# Fitting an antibody Fv to a DUF1508 domain-containing protein

A surface that mixes hydrophobic and charged groups poses a chemical problem: a binder must cover the former without leaving the latter stripped of water and unpaired. The site on this DUF1508 domain-containing protein from Rhodospirillales was such a surface, with aliphatic and aromatic residues lying among arginines and aspartates.

Target sequence: MGVHDIMITEPHPCRRGFFRRIYARIQTSHTGDYWIWRQIDETGQPLTDAERSFESEDAALSDAVRSLNGQAVAI

Starting Fv: VH: EVQLVQSGAEVKKPGASVKVSCKASGYNFAVYITHWVRQAPGQGLEWIGGIYALLGKIVYRRKFQGRVTMTADTSTSTVYMELSSLRSEDTAVYYCARLHSLRTGNVWGQGTLVTVSS VL: DVQVTQSPSSLSASVGDRVTITCRSSQSLLFDGRKNYLSWYLHKPGKAPQLLIYEASNRASGVPDRFSGSGSGTDFTLTISSLQPEDFATYYCMQDYDYPYTFGQGTKVEIK

Backbone model:
């Protein structure tokens, strides 16, 4: 199980040439033969359910980063 | 065991180029921005730019725009910074870093001395 | 570009002294009314910079209690409550509110 803070890089709504300066906290978990991720709050409580499984923590993290930065297919 | 390990010192002549490597281990570097910072002798710290490898997003400080190229090879967990048209004022120690302040934290490379002399 | 300016440029102090370094930004670093994107670093010759304080007032992991940060908006302060021999270094503030990230010019702390 790991905890990661991922930066949101969507354009800032008010400042030219800027990305939003927000971190999302992600928990990765190894369950059986697969990895999952979910977003958590500052106290460790889940903000989302795990939606997909992955063969590695790196794959789970990559999916989290893409999803939170709007590169995943519309949810 | 999270670390960034940089390539060794370089001595270059004015007008040449230098390419510094920065190998990450112990974490997935592509999901964080890797930054480059330098310090010339007797000077303060200067940010050069950063690369968010997974997202393909790169930002350069304007003064280096056109002379700096940052690339990443995710298969080797390595980031590169190439600086071209070198001048004597580019003599500095160059650092790669993850400048993440929350619980993930900072990670700095050991620094690479680039000396530009005729 | 956002500029940050430190004061003083250097100081000499004795072990046990309280040291205060200020950082002033050309723009507010307070994002969304919540977080100030101002960090403090310690840098010793031959070593990589070390993060001391992030978001103006939070100590980084492993940083001793004698280091504290305060301030909001444009004016920020690093305080070392009781200077130790290992605190001889150059200190930098850095803003990571806006690209390009910028550092203050540095404050060299000399211990007698």
């Amino acid at each position: 199980m790991g905890v990661h803070d991922i930066m949101i890089t969507e354009p800032h709504p008010c400042r030219r040439g800027f990305f939003r300066r927000i971190y999302a906290r992600i928990q990765t978990s190894h369950t059986g033969d697969y990895w999952i991720w979910r977003q958590i709050d500052e106290t460790g409580q889940p903000l989302t359910d795990a939606e997909r499984s992955f063969e590695s923590e790196d794959a789970a993290l990559s999916d989290a980063v893409r999803s939170l930065n709007g590169q995943a297919v519309a949810i | 065991e999270v670390q960034l390990v940089q390539s060794g010192a370089e001595v270059k002549k004015p007008g040449a180029s230098v390419k510094v490597s920065c190998k990450a281990s112990g974490y997935n570097f592509a999901v964080y921005i890797t930054h480059w910072v330098r310090q010339a002798p007797g000077q303060g710290l200067e940010w050069i730019g950063g690369i968010y490898a997974l997202l393909g997003k790169i930002v350069y400080r304007r003064k280096f725009q056109g002379r700096v190229t940052m690339t990443a090879d995710t298969s080797t967990s390595t980031v590169y910074m190439e600086l071209s048209s070198l001048r004597s004022e580019d003599t500095a120690v160059y650092y790669c870093a993850r400048l993440h302040s929350l619980r993930t934290g900072n990670v700095w490379g050991q620094g690479t001395l680039v000396t530009v002399s005729s | 570009d956002v500029q940050v300016t430190q004061s003083p440029s250097s100081l000499s102090a004795s072990v046990g002294d309280r040291v205060t370094i200020t950082c002033r930004s050309s723009q507010s670093l307070l994002f969304d009314g919540r977080k100030n994107y101002l960090s403090w670093y310690l840098h010793k010759p031959g070593k990589a910079p070390q993060l001391l304080i992030y978001e103006a007032s939070n100590r980084a992991s492993g940083v001793p209690d004698r280091f504290s940060g305060s301030g909001s908006g444009t004016d920020f302060t690093l305080t070392i409550s009781s200077l130790q021999p290992e605190d001889f270094a150059t200190y930098y503030c850095m803003q990571d509110y806006d690209y390009p990230y910028t550092f203050g010019q540095g404050t060299k702390v000399e211990i007698k």

All structures and binding outcomes here were predicted computationally, not measured. The prefixes H: and L: mark the binder's heavy and light chains, and unprefixed residues belong to the target. Numbering is sequential along each chain, not by an antibody scheme. Each mutant was made from, and compared with, the best design so far.

Mutant 1. For the H:Y52→L/H:H100→Y/L:Y97→F variant, predicted binding deteriorated sharply. H:Y52 in CDR-H2 and H:H100 in CDR-H3 had hydrogen-bonded to the backbone of a target strand, at M7 and D5 respectively, while L:Y97 had no steady contact. The mutant could not be placed reliably on the target, so disruption along that strand was only a possible cause.

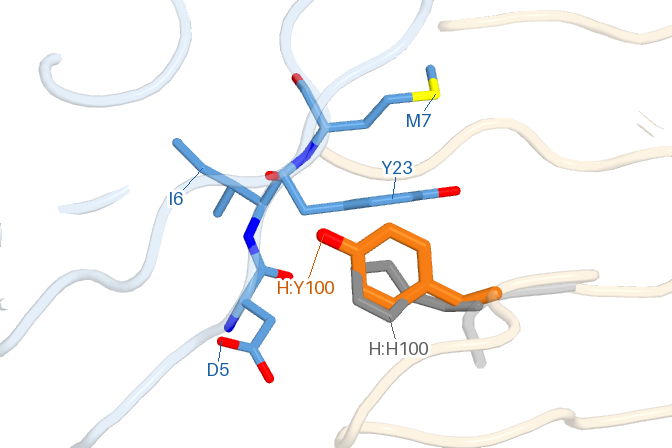
H:H100→Y beside D5, I6, M7 and Y23, with the old side chain gray, the new one orange and target residues blue. Here and below, any dashes link polar atoms that lie close in one sampled model; a bond that most other predictions lack is treated as absent in the text.

Mutant 2. Following H:I33→Y/H:K57→V, the complex was predicted to be much less stable. H:I33 had rested against M7, and H:K57 had hydrogen-bonded to T9 and touched F19. No dependable pose emerged. Tyrosine may have crowded M7, and valine's side chain offered no hydrogen bond.

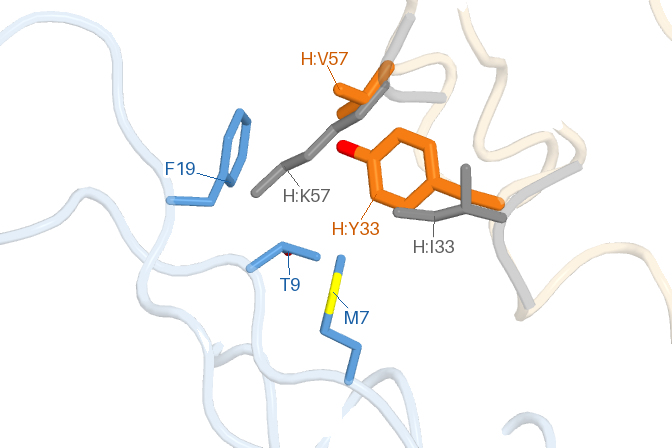
H:I33→Y/H:K57→V, overlaid on the earlier design's pose, with M7, T9 and F19.

Mutant 3. Modelling H:Y52→M/H:T104→Y/L:D98→M suggested far poorer binding. The edits replaced two hydrogen-bond partners of the target backbone, H:Y52 at M7 and H:T104 at D5, whereas L:D98 had only grazed R15 and F18. The new contacts were uncertain, and no single edit could be blamed.

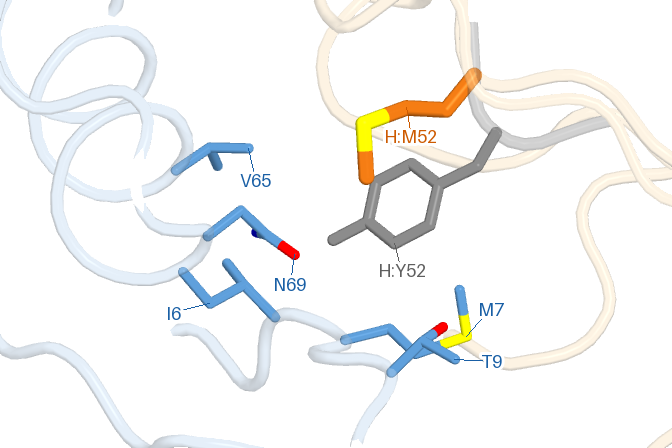
H:Y52→M with I6, M7, T9, V65 and N69.

Mutant 4. Predicted affinity after H:V31→L/H:L54→D/L:F31→Q was greatly reduced. H:V31 and H:L54 had covered the target helix around V65, and L:F31 had lain against I22. The mutant found no convincing fit, plausibly because charged or polar groups are costly to bury against aliphatic side chains.

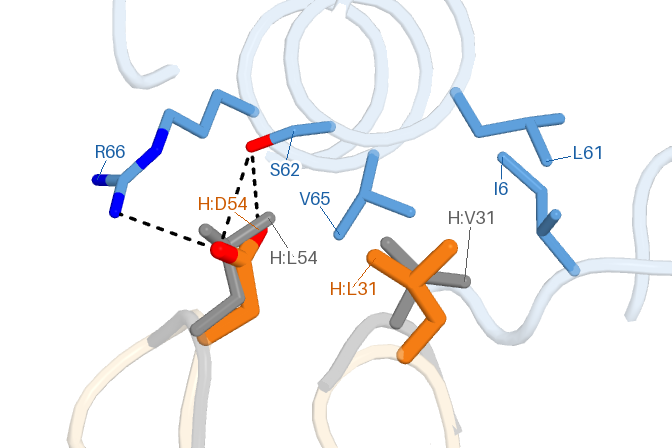
H:V31→L/H:L54→D with I6, L61, S62, V65 and R66.

Mutant 5. For the H:Y52→I/L:Y37→E variant, predicted binding persisted roughly unchanged. H:I52 touched F19 but lacked tyrosine's hydrogen bond to M7, and the bond from H:Y32 to H4 also disappeared. L:E37 replaced packing against R21 with a salt bridge, which may have offset those losses. The edits were not kept.

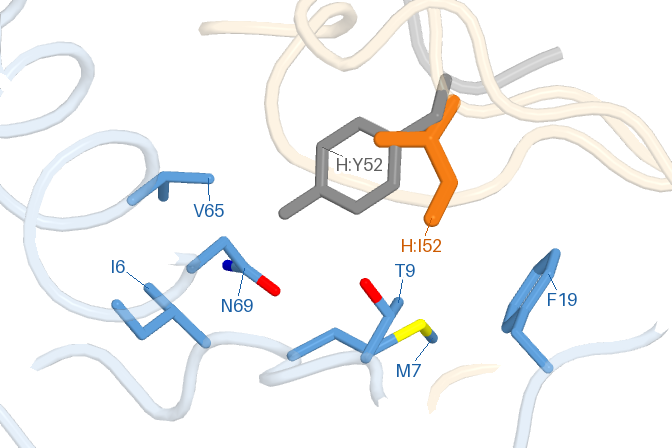
H:Y52→I with I6, M7, T9, F19, V65 and N69.

Mutant 6. Following L:D98→E, the modelled complex was less stable. This CDR-L3 aspartate had merely brushed R15 and F18, yet adding one methylene at the same charge left the pose uncertain. The contacts did not explain the loss.

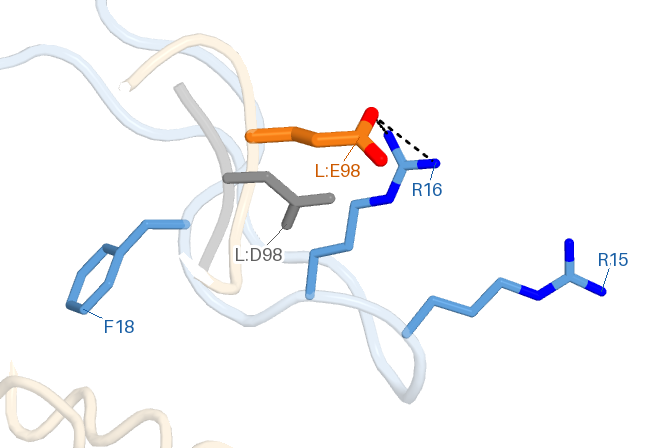
L:D98→E with R15, R16 and F18.

Mutant 7. Modelling L:F31→L/L:D96→F/L:Y99→W suggested poorer binding. L:F31 had contacted I22, L:D96 had formed a salt bridge with R21, and L:Y99 had skimmed M7, F18 and F19. Removing the arginine's charge partner was a plausible cause, although there was no reliable pose to confirm it.

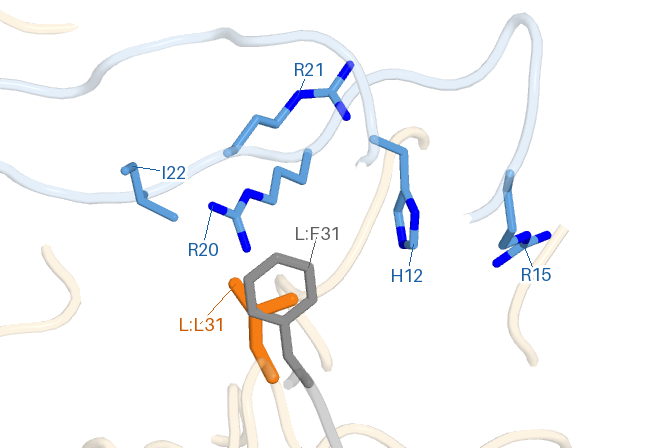
L:F31→L with H12, R15, R20, R21 and I22.

Mutant 8. Computed affinity after H:Y52→N/H:H100→P/L:D98→I fell steeply. The residues bonded to the backbone at M7 and D5 were again replaced, along with the peripheral aspartate, and the binding geometry was unresolved. Proline, which cannot donate a hydrogen bond, may also have distorted CDR-H3.

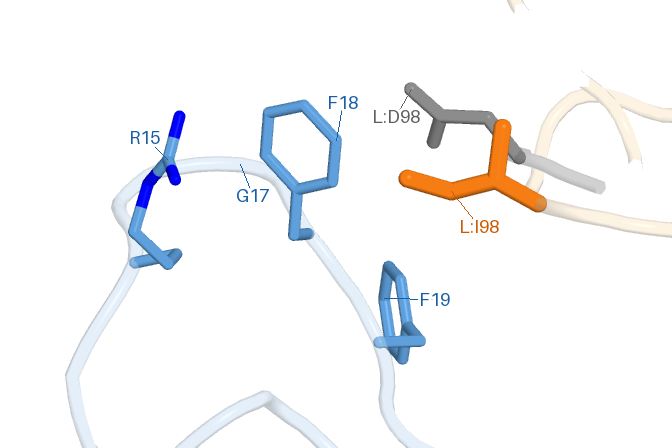
L:D98→I with R15, G17, F18 and F19.

Mutant 9. For the L:Y37→F variant, binding was expected to stay about the same. Without its hydroxyl, the ring only just reached R21. Contacts from H:Y32 to H4 and H:K57 to F19 lapsed, as did the packing of L:D96 against R21, suggesting that these contributed little. The starting design remained the best so far.

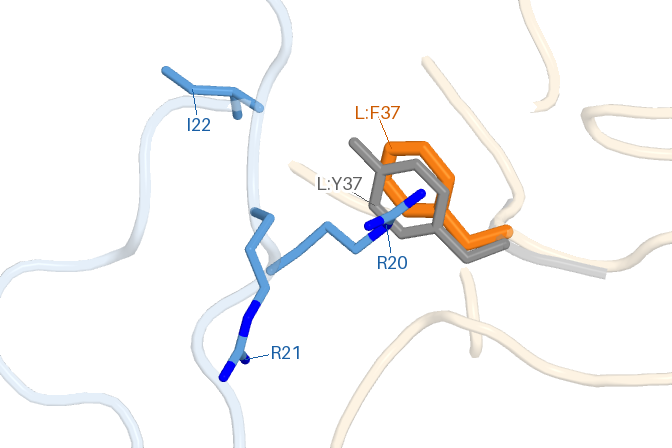
L:Y37→F with R20, R21 and I22.

Mutant 10. Following H:L54→I, the modelled complex was about equally stable. Isoleucine covered S62, V65 and R66 as leucine had, although H:K57 lost touch with F19. This helical patch apparently accepted either aliphatic shape. The edit was not carried forward.

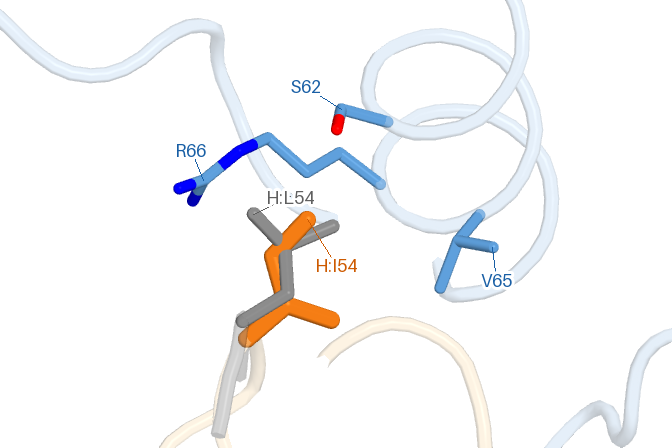
H:L54→I with S62, V65 and R66.

Mutant 11. Modelling H:N28→H/H:H100→Q/L:F31→L suggested better binding. In CDR-H1, H:N28 had simply leaned on D58; histidine also reached L61 and hydrogen-bonded to S62 and the D58 backbone. H:Q100 preserved the bond to the D5 backbone and the contact with Y23, while L:L31 left I22 and scarcely met R21. Nearby, H:V31 gained a contact with I6. The added bonds to the helix offered a likely explanation, but no edit was tested alone. All three were kept.

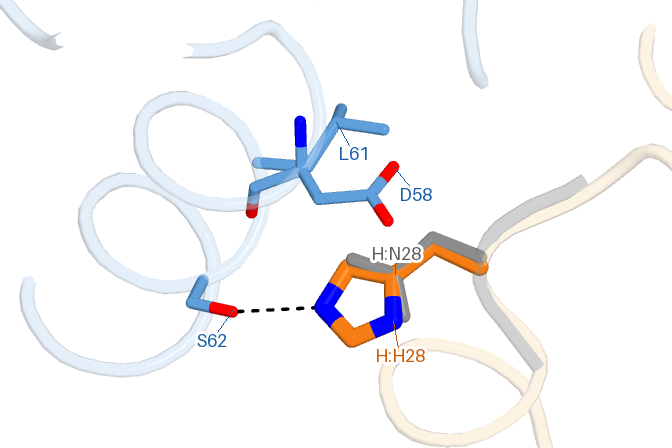
H:N28→H with D58, L61 and S62.

Mutant 12. Predicted affinity after H:Y32→F/H:K57→S/L:Y37→I was reduced. H:F32 lacked the hydrogen bond to H4, the short H:S57 no longer reached T9 or F19, and L:I37 let go of R21. H:Y52 also lost its packing against M7 and T9. Gains elsewhere, including a salt bridge from L:D32 to R20, apparently did not compensate, and the edits were discarded.

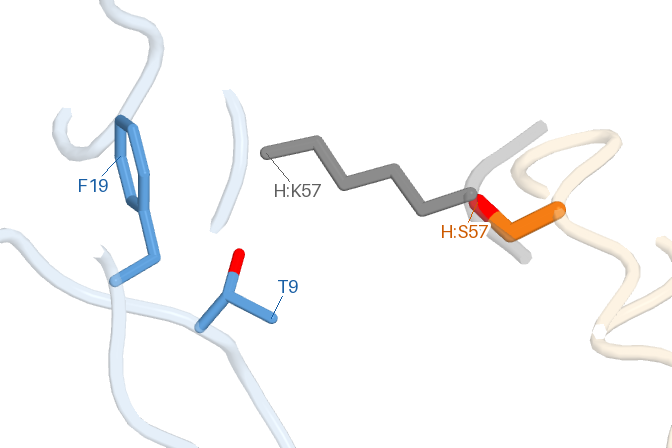
H:K57→S with T9 and F19.

Mutant 13. For the H:V59→L/H:Q100→R/L:D96→I variant, predicted binding deteriorated severely. H:V59 had touched F18 and F19, H:Q100 had bonded to the D5 backbone, and L:D96 had paired with R21. No trustworthy pose remained. Adding a positive charge while removing a negative one may have suited this arginine-rich site poorly.

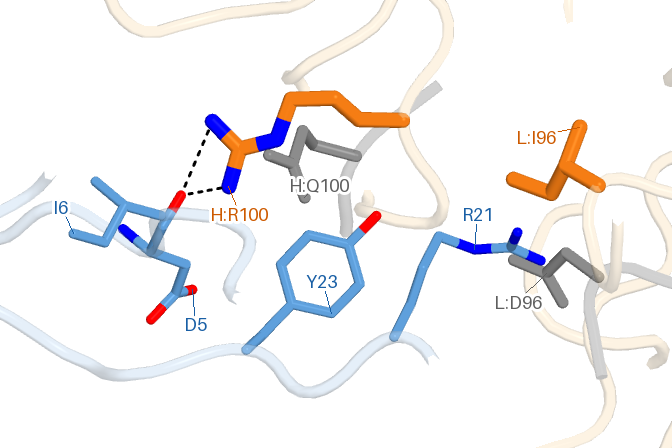
H:Q100→R/L:D96→I with D5, I6, R21 and Y23.

Mutant 14. Following H:Y52→W/H:L102→I, the complex was predicted to be much more stable. Tryptophan gave up the hydrogen bond to M7 and the contact with T9, but spanned M7, V65, N69 and I75. H:I102 settled against D5 and Y23, whereas leucine had made no steady contact in the best design so far. The pose shifted, bringing H:I33, H:K57 and H:V59 onto I75 and breaking the bond from H:Y32 to H4. Broader hydrophobic burial probably outweighed the lost bonds, although the two edits' contributions could not be separated. Both were kept.

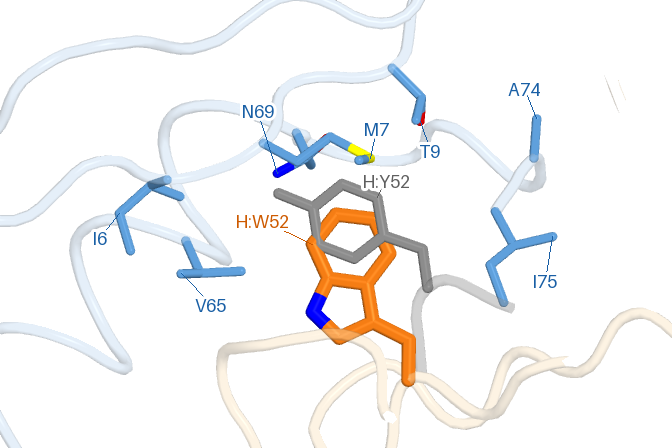
H:Y52→W with I6, M7, T9, V65, N69, A74 and I75.

Mutant 15. Modelling L:Y97→L suggested better binding. In the shifted pose, L:Y97 had hydrogen-bonded to R15 and lain against F18. Leucine retained only the F18 contact, and H:Y32 parted from I6. These losses did not explain the gain, though a smaller nonpolar side chain may have fitted the target loop more easily. The edit was kept.

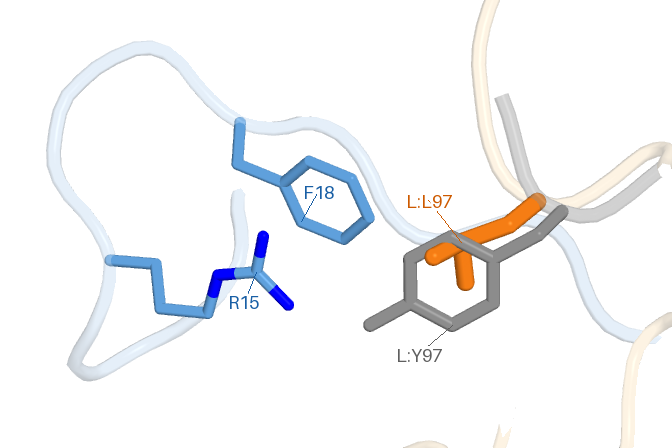
L:Y97→L with R15 and F18.

Mutant 15 was the best design overall, with a confidently modelled interface and far better predicted binding than the start. It carried H:N28→H/H:Y52→W/H:H100→Q/H:L102→I/L:F31→L/L:Y97→L.

Final Fv: VH: EVQLVQSGAEVKKPGASVKVSCKASGYHFAVYITHWVRQAPGQGLEWIGGIWALLGKIVYRRKFQGRVTMTADTSTSTVYMELSSLRSEDTAVYYCARLQSIRTGNVWGQGTLVTVSS VL: DVQVTQSPSSLSASVGDRVTITCRSSQSLLLDGRKNYLSWYLHKPGKAPQLLIYEASNRASGVPDRFSGSGSGTDFTLTISSLQPEDFATYYCMQDLDYPYTFGQGTKVEIK

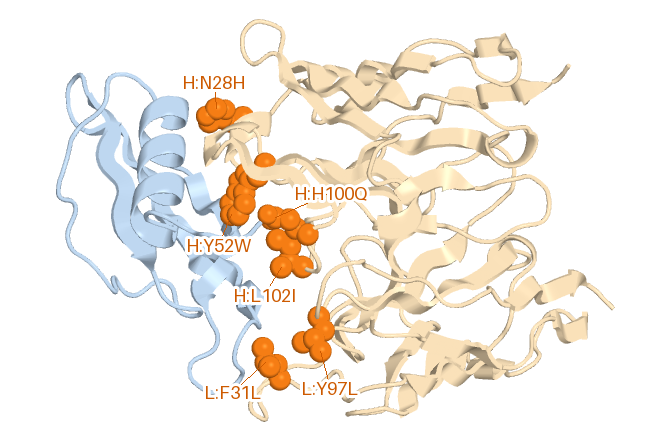
The whole final complex, with the target pale blue, the binder pale orange and side chains that differ from the start as orange spheres.

Against this target, the predictions favored a hydrophobic center: a large aromatic at H:52 spanning M7, V65 and I75, aliphatic residues at H:31, H:54 and H:55 on the helix, and H:I33, H:K57 and H:V59 around I75. Hydrogen bonds flanked it, from histidine at H:28 to D58 and S62 and from glutamine at H:100 to the D5 backbone, with isoleucine at H:102 against Y23. On the light chain, the favored design set leucines at L:31 and L:97 against F18, and aspartates at L:32 and L:98 opposite R20 and R21.

The predictions disfavored lengthening L:D98, at least in the starting design. They also disfavored combinations that put a charge at H:54, shortened H:K57, made L:D96 hydrophobic, or placed tyrosine, proline or arginine at H:100, although none of those edits was tested alone.